Editing a nanobody against a carboxypeptidase regulatory-like domain

The target is a bacterial carboxypeptidase regulatory-like domain-containing protein.

Target sequence: MKKLIFAALFALTNSTLAADNTGSIAGAADAGAQIVVTNLATGEITGIMAKCDGSYRAEGLKPGRYQIIEGGPHHAAREVGVSAGKESQVDLAPASKASKCKPHD

Starting nanobody, numbered sequentially along the chain: EVQLVESGGGLVQPGGSLTLSCAASGFTISSYMMAWYRQAPGKKRELVAGIDVNGYEFYMDSVKGRFTISRDNAKNSVYLQMNSLRAEDTAVYYCAAIKLSRGFVARYWGQGTLVTVSS

Predicted structure:
């Protein structure tokens, strides 16, 4: 069974009550990009940075509607829904293969 | 003590303009992404515009072309120029600072400044 083991309990085969009450957002972004995720209901903000391979993942998000924003040359803003136990795929920049992140200014 | 203090709100007629300011103290904004959020009566807060540490700007579609965010790291301040104001822009506007070191959120909110657009 997929994602039924998060957060809390499960007797085993089926999780039912201890289902993870959080979800995630992931996708492509510019390598090292600064990414901000805002819960539109509460105003809670989560900041993350994309990895050097151009991927990002914001996890532990309560269910709800979010704004997700990437700074940098492609500066993108998207609205996305998050559901418990699910990962929403949102690409903020074209997928790219960066062999390494730039270490300067 | 860390503070963000918004100013410049007020009553303005549709089609008018206002400039909001956000002054930071107790920390230096240069390593923070800065943003303006708003909360209209009876609604939850929403992002309006943001500006990252490198100066790249982002806008919601509803304000693109009418609002301009800027930062002045030397004055430790962020601004929102609001033009062509509409009744639906009525809200309390909040400044936010978001630290992104090591992928953690270190965020500060201001107290807000009220913008009322009505005839």
């Amino acid at each position: 069974m997929k994602k039924l083991i998060f957060a809390a309990l499960f007797a085993l085969t089926n999780s039912t009550l201890a289902a993870d009450n959080t979800g995630s957002i992931a996708g492509a972004a510019d390598a090292g990009a600064q990414i901000v995720v805002t819960n539109l209901a509460t105003g809670e903000i989560t900041g993350i940075m994309a990895k050097c391979d151009g991927s990002y993942r914001a996890e532990g998000l309560k269910p709800g509607r979010y704004q997700i924003i990437e700074g940098g040359p492609h500066h993108a803003a998207r609205e996305v829904g998050v559901s418990a136990g699910k990962e929403s795929q949102v690409d903020l920049a074209p997928a790219s293969k960066a062999s390494k992140c730039k270490p300067h200014d | 003590e860390v503070q963000l203090v918004e100013s410049g709100g007020g009553l303005v007629q549709p089609g008018g303009s206002l400039t909001l300011s956000c002054a930071a103290s107790g920390f230096t904004i240069s390593s923070y992404m800065m943003a303006w959020y708003r909360q209209a009566p009876g609604k939850k807060r929403e992002l309006v515009a943001g500006i990252d540490v490198n100066g790249y700007e982002f806008y919601m579609d509803s304000v693109k072309g009418r609002f301009t965010i800027s930062r002045d790291n030397a004055k430790n301040s962020v601004y929102l120029q609001m033009n062509s104001l509409r009744a639906e822009d009525t809200a309390v506007y909040y400044c936010a600072a978001i630290k992104l070191s090591r992928g953690f959120v270190a965020r500060y909110w201001g107290q807000g400044t009220l913008v009322t657009v009505s005839s």

Every structure and change in binding described here is a computed prediction, not a measurement.

1. If we put glutamate in place of the binder's Phe58, in CDR2, does binding go down? Yes, predicted binding drops sharply. The phenylalanine rests against the target's Ile69, Gly71 and His75, whereas the glutamate candidate cannot be placed reliably. A negative charge may be unwelcome beside nonpolar Ile69. The starting design remains the incumbent, our best so far.

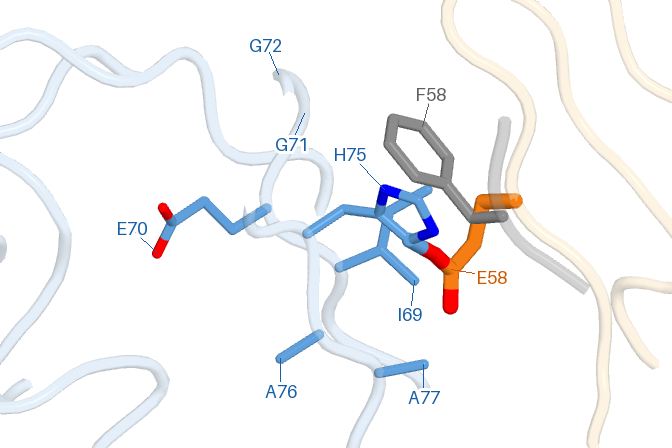
Glutamate (orange) in place of binder Phe58 (gray), with target residues in blue, including Ile69, Gly71 and His75. Throughout, dashed lines are the polar contacts of just the one model drawn; the description keeps to bonds found in a majority of the models.

2. How does a candidate with serine in place of Tyr56, also in CDR2, bind compared with the incumbent? It is predicted to bind far more weakly. The tyrosine lies against Gly72 in a target loop, and with serine no convincing complex emerges. Glycine leaves its backbone accessible to a broad ring, a cover that serine is probably too small to provide.

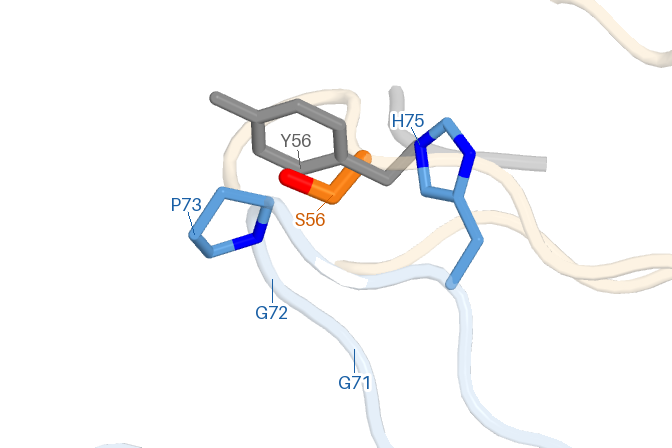
Serine in place of binder Tyr56, with target Gly71, Gly72, Pro73 and His75.

3. Does threonine in place of Tyr56 strengthen or weaken the complex? It greatly weakens the modelled complex. Threonine offers a methyl group that serine lacks, yet the binder's position is again uncertain. A little extra carbon seems a poor substitute for the tyrosine over target Gly72.

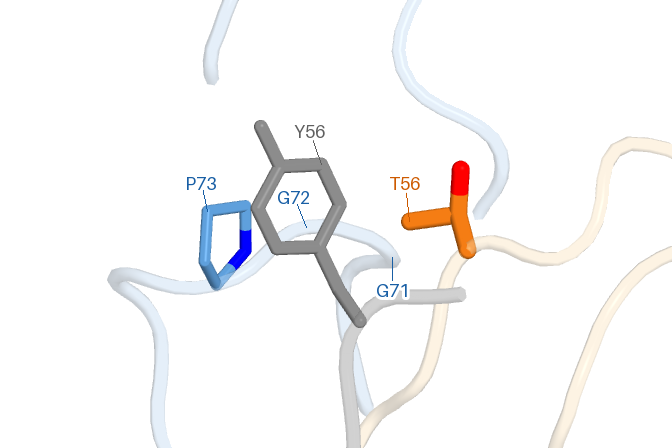
Threonine in place of binder Tyr56, with target Gly71, Gly72 and Pro73.

4. If we introduce alanine in place of Phe58, does binding fall? No, it is predicted to rise. Alanine keeps the contacts with target Ile69 and His75 and gives up Gly71, while the binder settles into a shifted position. Perhaps a small, uncharged side chain allows a fit that the ring obstructs, without the cost of burying glutamate's charge. This candidate becomes the incumbent.

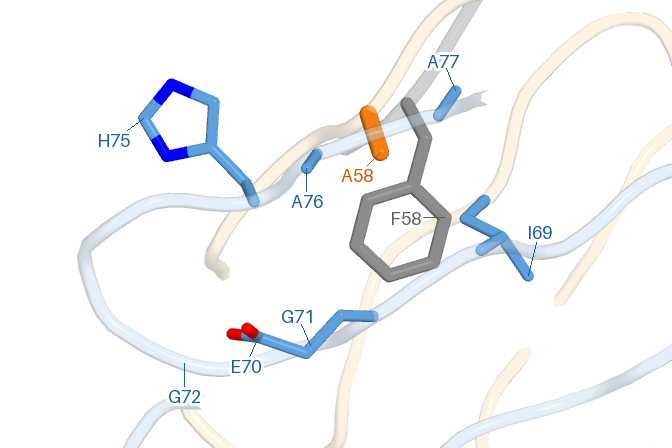
Alanine in place of binder Phe58, with target residues including Ile69, Gly71 and His75.

5. How does serine in place of Met33, in CDR1, compare with the new incumbent? Expected binding is much weaker. Methionine reaches Gln34 and Val36 on a target strand, while the serine candidate finds no dependable docking position. A short, polar side chain presumably cannot cover Val36 as the long, greasy methionine does.

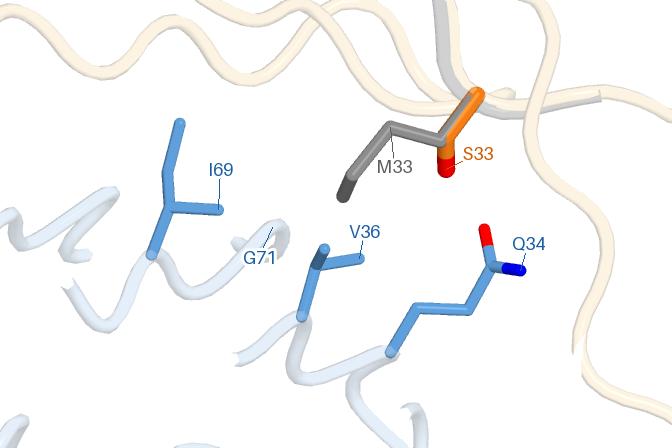
Serine in place of binder Met33, overlaid on the earlier design's pose, with target Gln34, Val36, Ile69 and Gly71.

6. Does aspartate in place of Tyr56 tighten or loosen the complex? The prediction is a far looser complex. In the incumbent, the tyrosine now meets target Pro73 as well as Gly72; aspartate yields no trustworthy arrangement to inspect. Aromatic rings often sit well against proline, and a short, charged group that prefers water is likely a poor replacement.

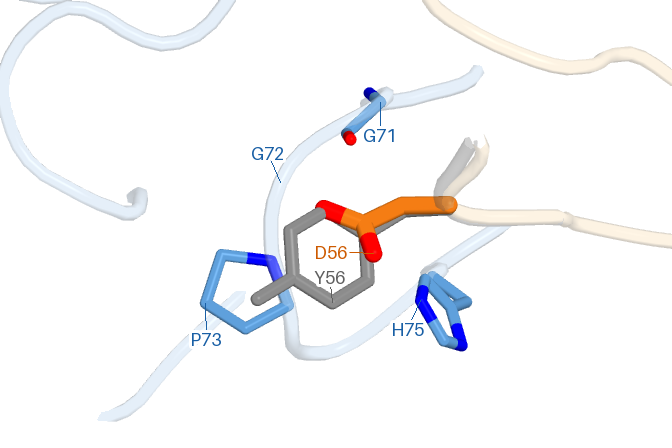
Aspartate in place of binder Tyr56, with target Gly71, Gly72, Pro73 and His75.

7. With leucine in place of Tyr59, further along CDR2, does binding go down? No, computed binding holds about steady. Either side chain only grazes target Ala77, so there seems to be little to gain or lose at this fringe of the interface. The incumbent keeps its tyrosine.

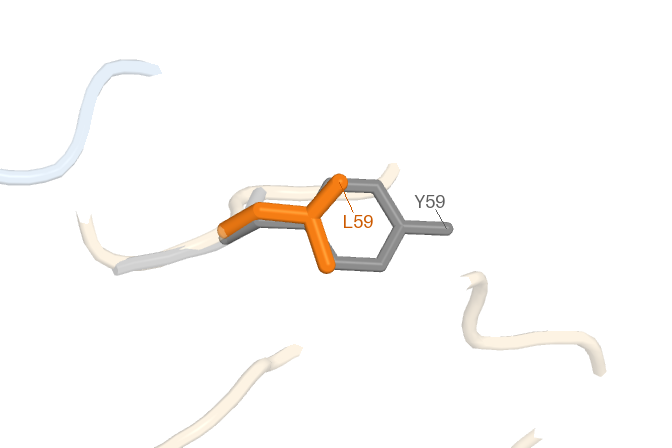
Leucine in place of binder Tyr59, with no target residue near enough to be drawn.

8. How well does a candidate with valine in place of Tyr56 bind? It is predicted to bind much less tightly than the incumbent. The ring against target Gly72 and Pro73 is gone, and the way the proteins meet becomes unclear. Since valine is nonpolar, this suggests that greasiness alone is insufficient here, and that reach or flatness matters.

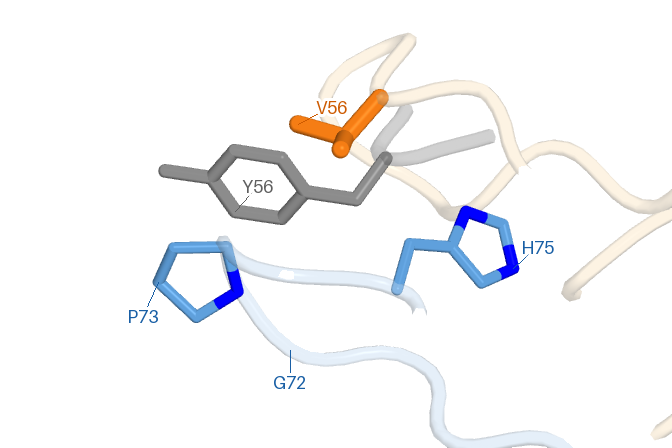
Valine in place of binder Tyr56, with target Gly72, Pro73 and His75.

9. Do tyrosine in place of Met33 and threonine in place of CDR2's Glu57 together strengthen or weaken the complex? Neither, as predicted binding is about the same. Tyr33 keeps methionine's contact with target Val36 but loses Gln34. Thr57 makes a backbone hydrogen bond to target His75, which the glutamate only brushes. The edits could each be neutral or could offset one another, and neither is carried forward.

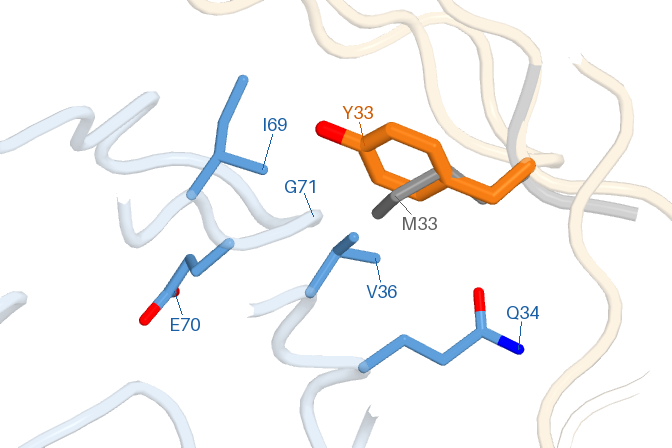
Tyrosine in place of binder Met33, with target residues including Gln34, Val36 and Ile69.

10. If we put glutamine in place of Met33, does binding drop? Yes, it drops steeply in the prediction, and no credible bound structure remains. Glutamine is about as long as methionine, which lies against target Gln34 and Val36, but it ends in a polar amide. Taken with the serine result, this points to a need for nonpolar surface beside Val36.

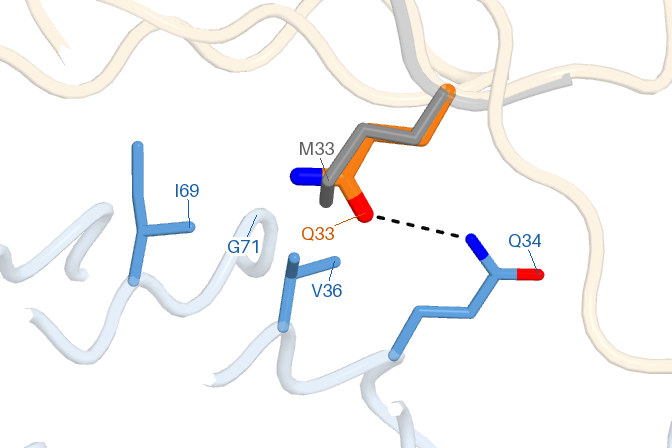
Glutamine in place of binder Met33, with target Gln34, Val36, Ile69 and Gly71.

11. How does a candidate with leucine in place of Met33 and isoleucine in place of CDR3's Leu100 compare with the incumbent? It is predicted to bind far more tightly. Leu33 holds target Val36 and lets go of Gln34, while Ile100 meets the same target residues as its predecessor: Gln34, Gly47, Ile48 and Met49. Elsewhere, binder Lys44 reaches target Thr42, and target His75 gains a contact with binder Tyr56 and a backbone hydrogen bond with binder Glu57. Reshaping these nonpolar side chains may seat the whole binder better, though neither edit can be credited alone. Both pass into the new incumbent.

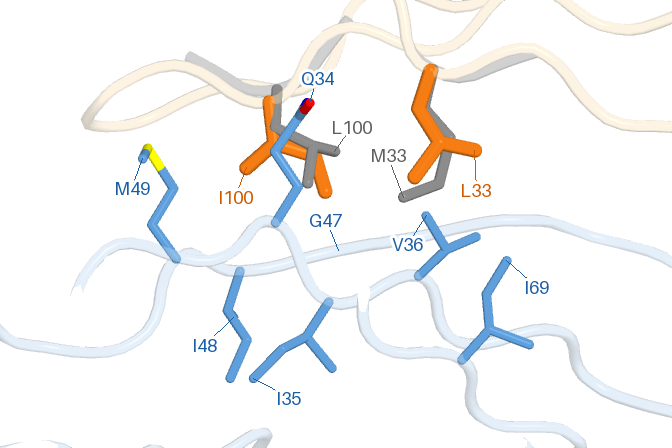
Leucine in place of binder Met33 and isoleucine in place of Leu100, with target residues including Gln34, Val36, Gly47, Ile48 and Met49.

12. On this new background, does valine in place of Tyr56 strengthen or weaken the complex? It again weakens the modelled complex greatly. Valine touches target Pro73 and His75 but misses Gly72, which the tyrosine also covers. Binder Lys44 loses target Thr42, and binder Ile100 loses target Met49 while gaining a backbone hydrogen bond to Gln34. That bond apparently cannot make up for the lost packing.

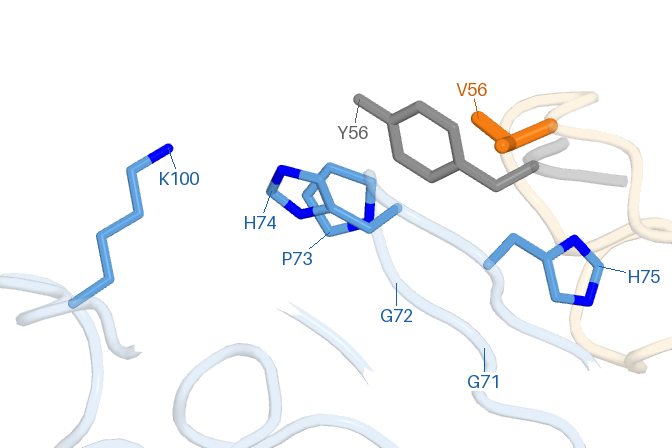
Valine in place of binder Tyr56, with target residues including Gly72, Pro73 and His75.

13. If we introduce methionine in place of Ile98, in CDR3, does binding go down? Yes, expected binding falls a long way. Both side chains sit against Val36 and Ile45 on the target's strands, so the contacts do not explain the loss. One possibility is that branched isoleucine fills this space more snugly than flexible methionine.

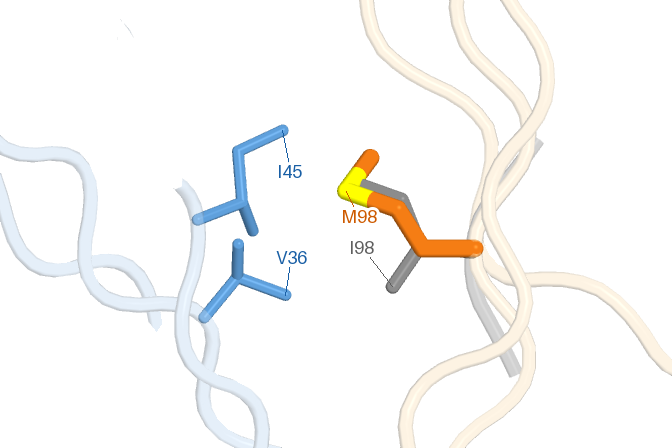
Methionine in place of binder Ile98, with target Val36 and Ile45.

14. How does leucine in place of Ile98 compare with the incumbent? It is predicted to bind more weakly, though the loss is smaller than with methionine. Leucine keeps target Val36 but loses Ile45, while binder Ile100 gains a backbone hydrogen bond to target Gln34. Leucine and isoleucine differ only in where they branch, so this site appears sensitive to shape. Ile98 stays.

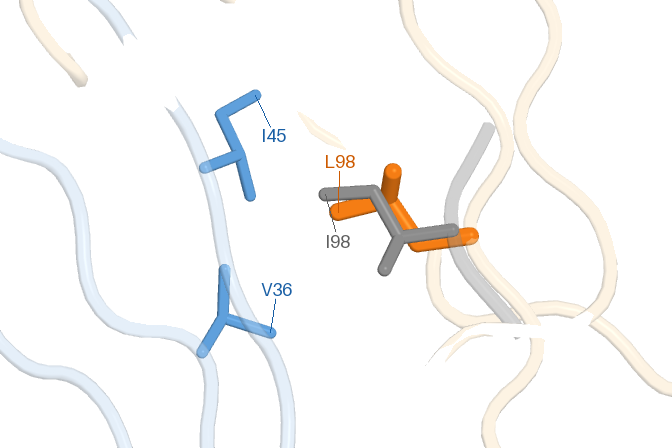
Leucine in place of binder Ile98, with target Val36 and Ile45.

15. Does asparagine in place of Val105, in CDR3, strengthen or weaken the complex? It weakens the computed complex severely. Valine nestles against Gly47 on a target strand, whereas asparagine only skims it, and binder Lys44 also loses target Thr42. An amide is costly to remove from water without hydrogen-bond partners, which may make it a poor cover for this spot.

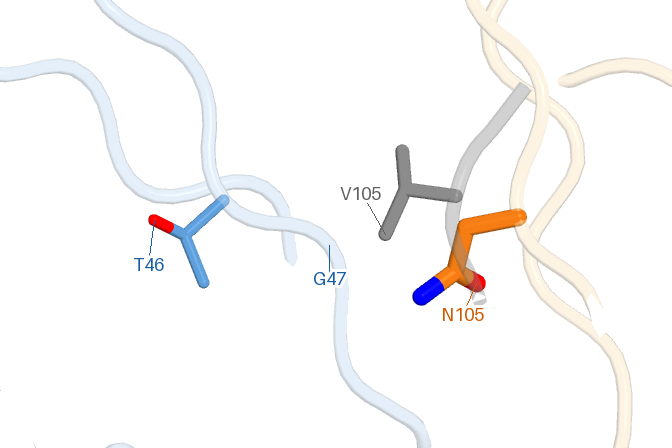
Asparagine in place of binder Val105, with target Thr46 and Gly47.

16. With phenylalanine in place of Leu33 and leucine in place of CDR2's Gly50, does binding fall? Yes, predicted binding falls sharply. Phe33 adds target Gln34 and Ile69 to the existing Val36 contact. Gly50 only brushes target Ile69, and the much larger Leu50 makes just glancing contact with Val36, Thr38 and Ile69. The binder shifts: its framework Tyr37 loses both its hydrogen bond and its packing with target Thr38, and its Lys44 leaves Thr42. Added bulk may be displacing it, but this candidate alone cannot tell us which edit is responsible.

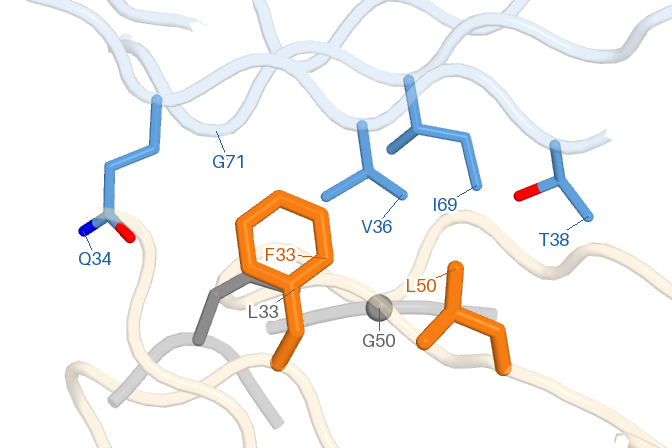
Phenylalanine in place of binder Leu33 and leucine in place of Gly50, with target residues including Gln34, Val36, Thr38 and Ile69.

17. How does phenylalanine in place of Leu33, on its own, compare with the incumbent? It is predicted to bind more tightly. The ring keeps target Val36 and extends to Ile69, plausibly bridging these nonpolar side chains. Binder Ala58 gains target Ala76 and binder Ile100 gains a backbone hydrogen bond to Gln34, although binder Asp52 and Tyr56 lose touch with target Gly71 and His75, respectively. This candidate becomes the incumbent, and it identifies Leu50 as the harmful edit in the previous pair, at least alongside Phe33.

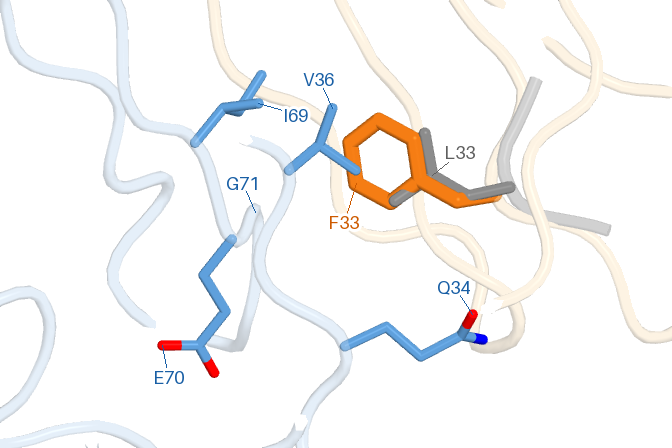
Phenylalanine in place of binder Leu33, with target residues including Gln34, Val36 and Ile69.

18. Does isoleucine in place of Tyr56 strengthen or weaken the complex? The modelled complex is much weaker. Isoleucine lies against target Gly71 and Gly72, where tyrosine covers Gly72 and Pro73. Binder Asp52 picks up target Gly71 but loses its hydrogen bond to the Gly72 backbone, and binder Ala58 and Ile98 part from target Ala76 and Val36, respectively. The tyrosine therefore seems to support contacts beyond its own, and it stays.

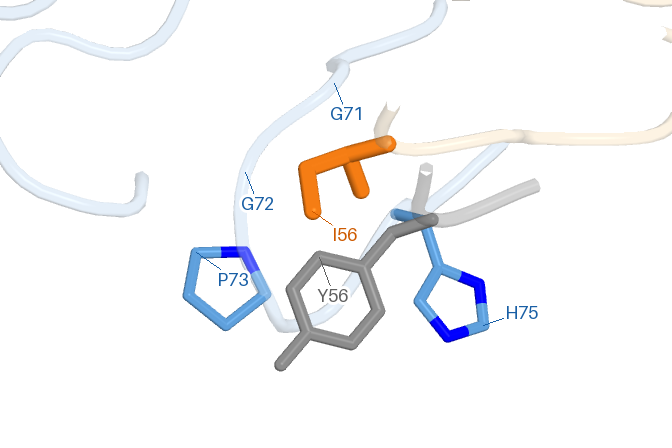
Isoleucine in place of binder Tyr56, with target Gly71, Gly72, Pro73 and His75.

The best design overall is candidate 17, which is predicted to bind far better than the starting nanobody. It carries phenylalanine in place of Met33, alanine in place of Phe58 and isoleucine in place of Leu100.

Final sequence: EVQLVESGGGLVQPGGSLTLSCAASGFTISSYFMAWYRQAPGKKRELVAGIDVNGYEAYMDSVKGRFTISRDNAKNSVYLQMNSLRAEDTAVYYCAAIKISRGFVARYWGQGTLVTVSS

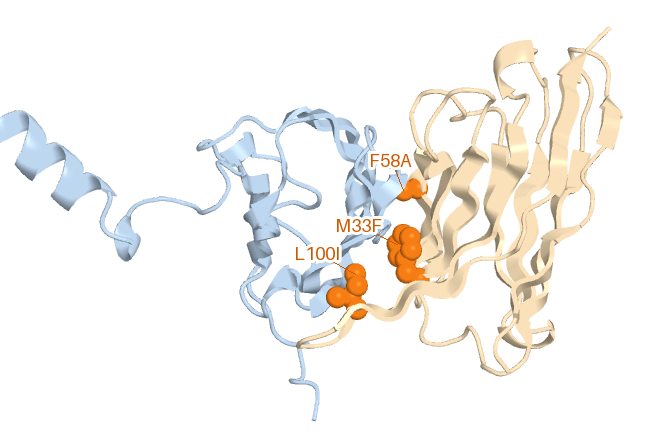
The whole final complex, with the target in pale blue, the binder in pale orange and the side chains that differ from the start as orange spheres.

So what does this target want from a binder? The predictions favor well-fitted nonpolar side chains over its strands. Binder Phe33 spans target Val36 and Ile69, Ile98 covers Val36 and Ile45, and Val105 rests on Gly47. Binder Ile100 lies across target Gln34, Val36 and Gly47 through Met49, though its advantage over leucine is never tested alone.

Around the target's Gly72 loop, the predictions favor tyrosine at binder position 56, against Gly72 and Pro73, with a small, uncharged alanine nearby at 58. The modelled interface also retains hydrogen bonds from binder Tyr37 to target Thr38 and from binder Asp52 to the Gly72 backbone. Neither residue is edited directly, but each bond disappears in a candidate predicted to bind much more weakly, so both look worth preserving.

The predictions argue against serine or glutamine at binder position 33, glutamate at 58, asparagine at 105, and leucine at 50 alongside Phe33. They also discourage trading Tyr56 for a smaller, nonaromatic residue, whether polar or greasy, or Ile98 for even such close relatives as leucine and methionine. On this surface, a side chain appears to need a matching shape as much as a matching chemistry.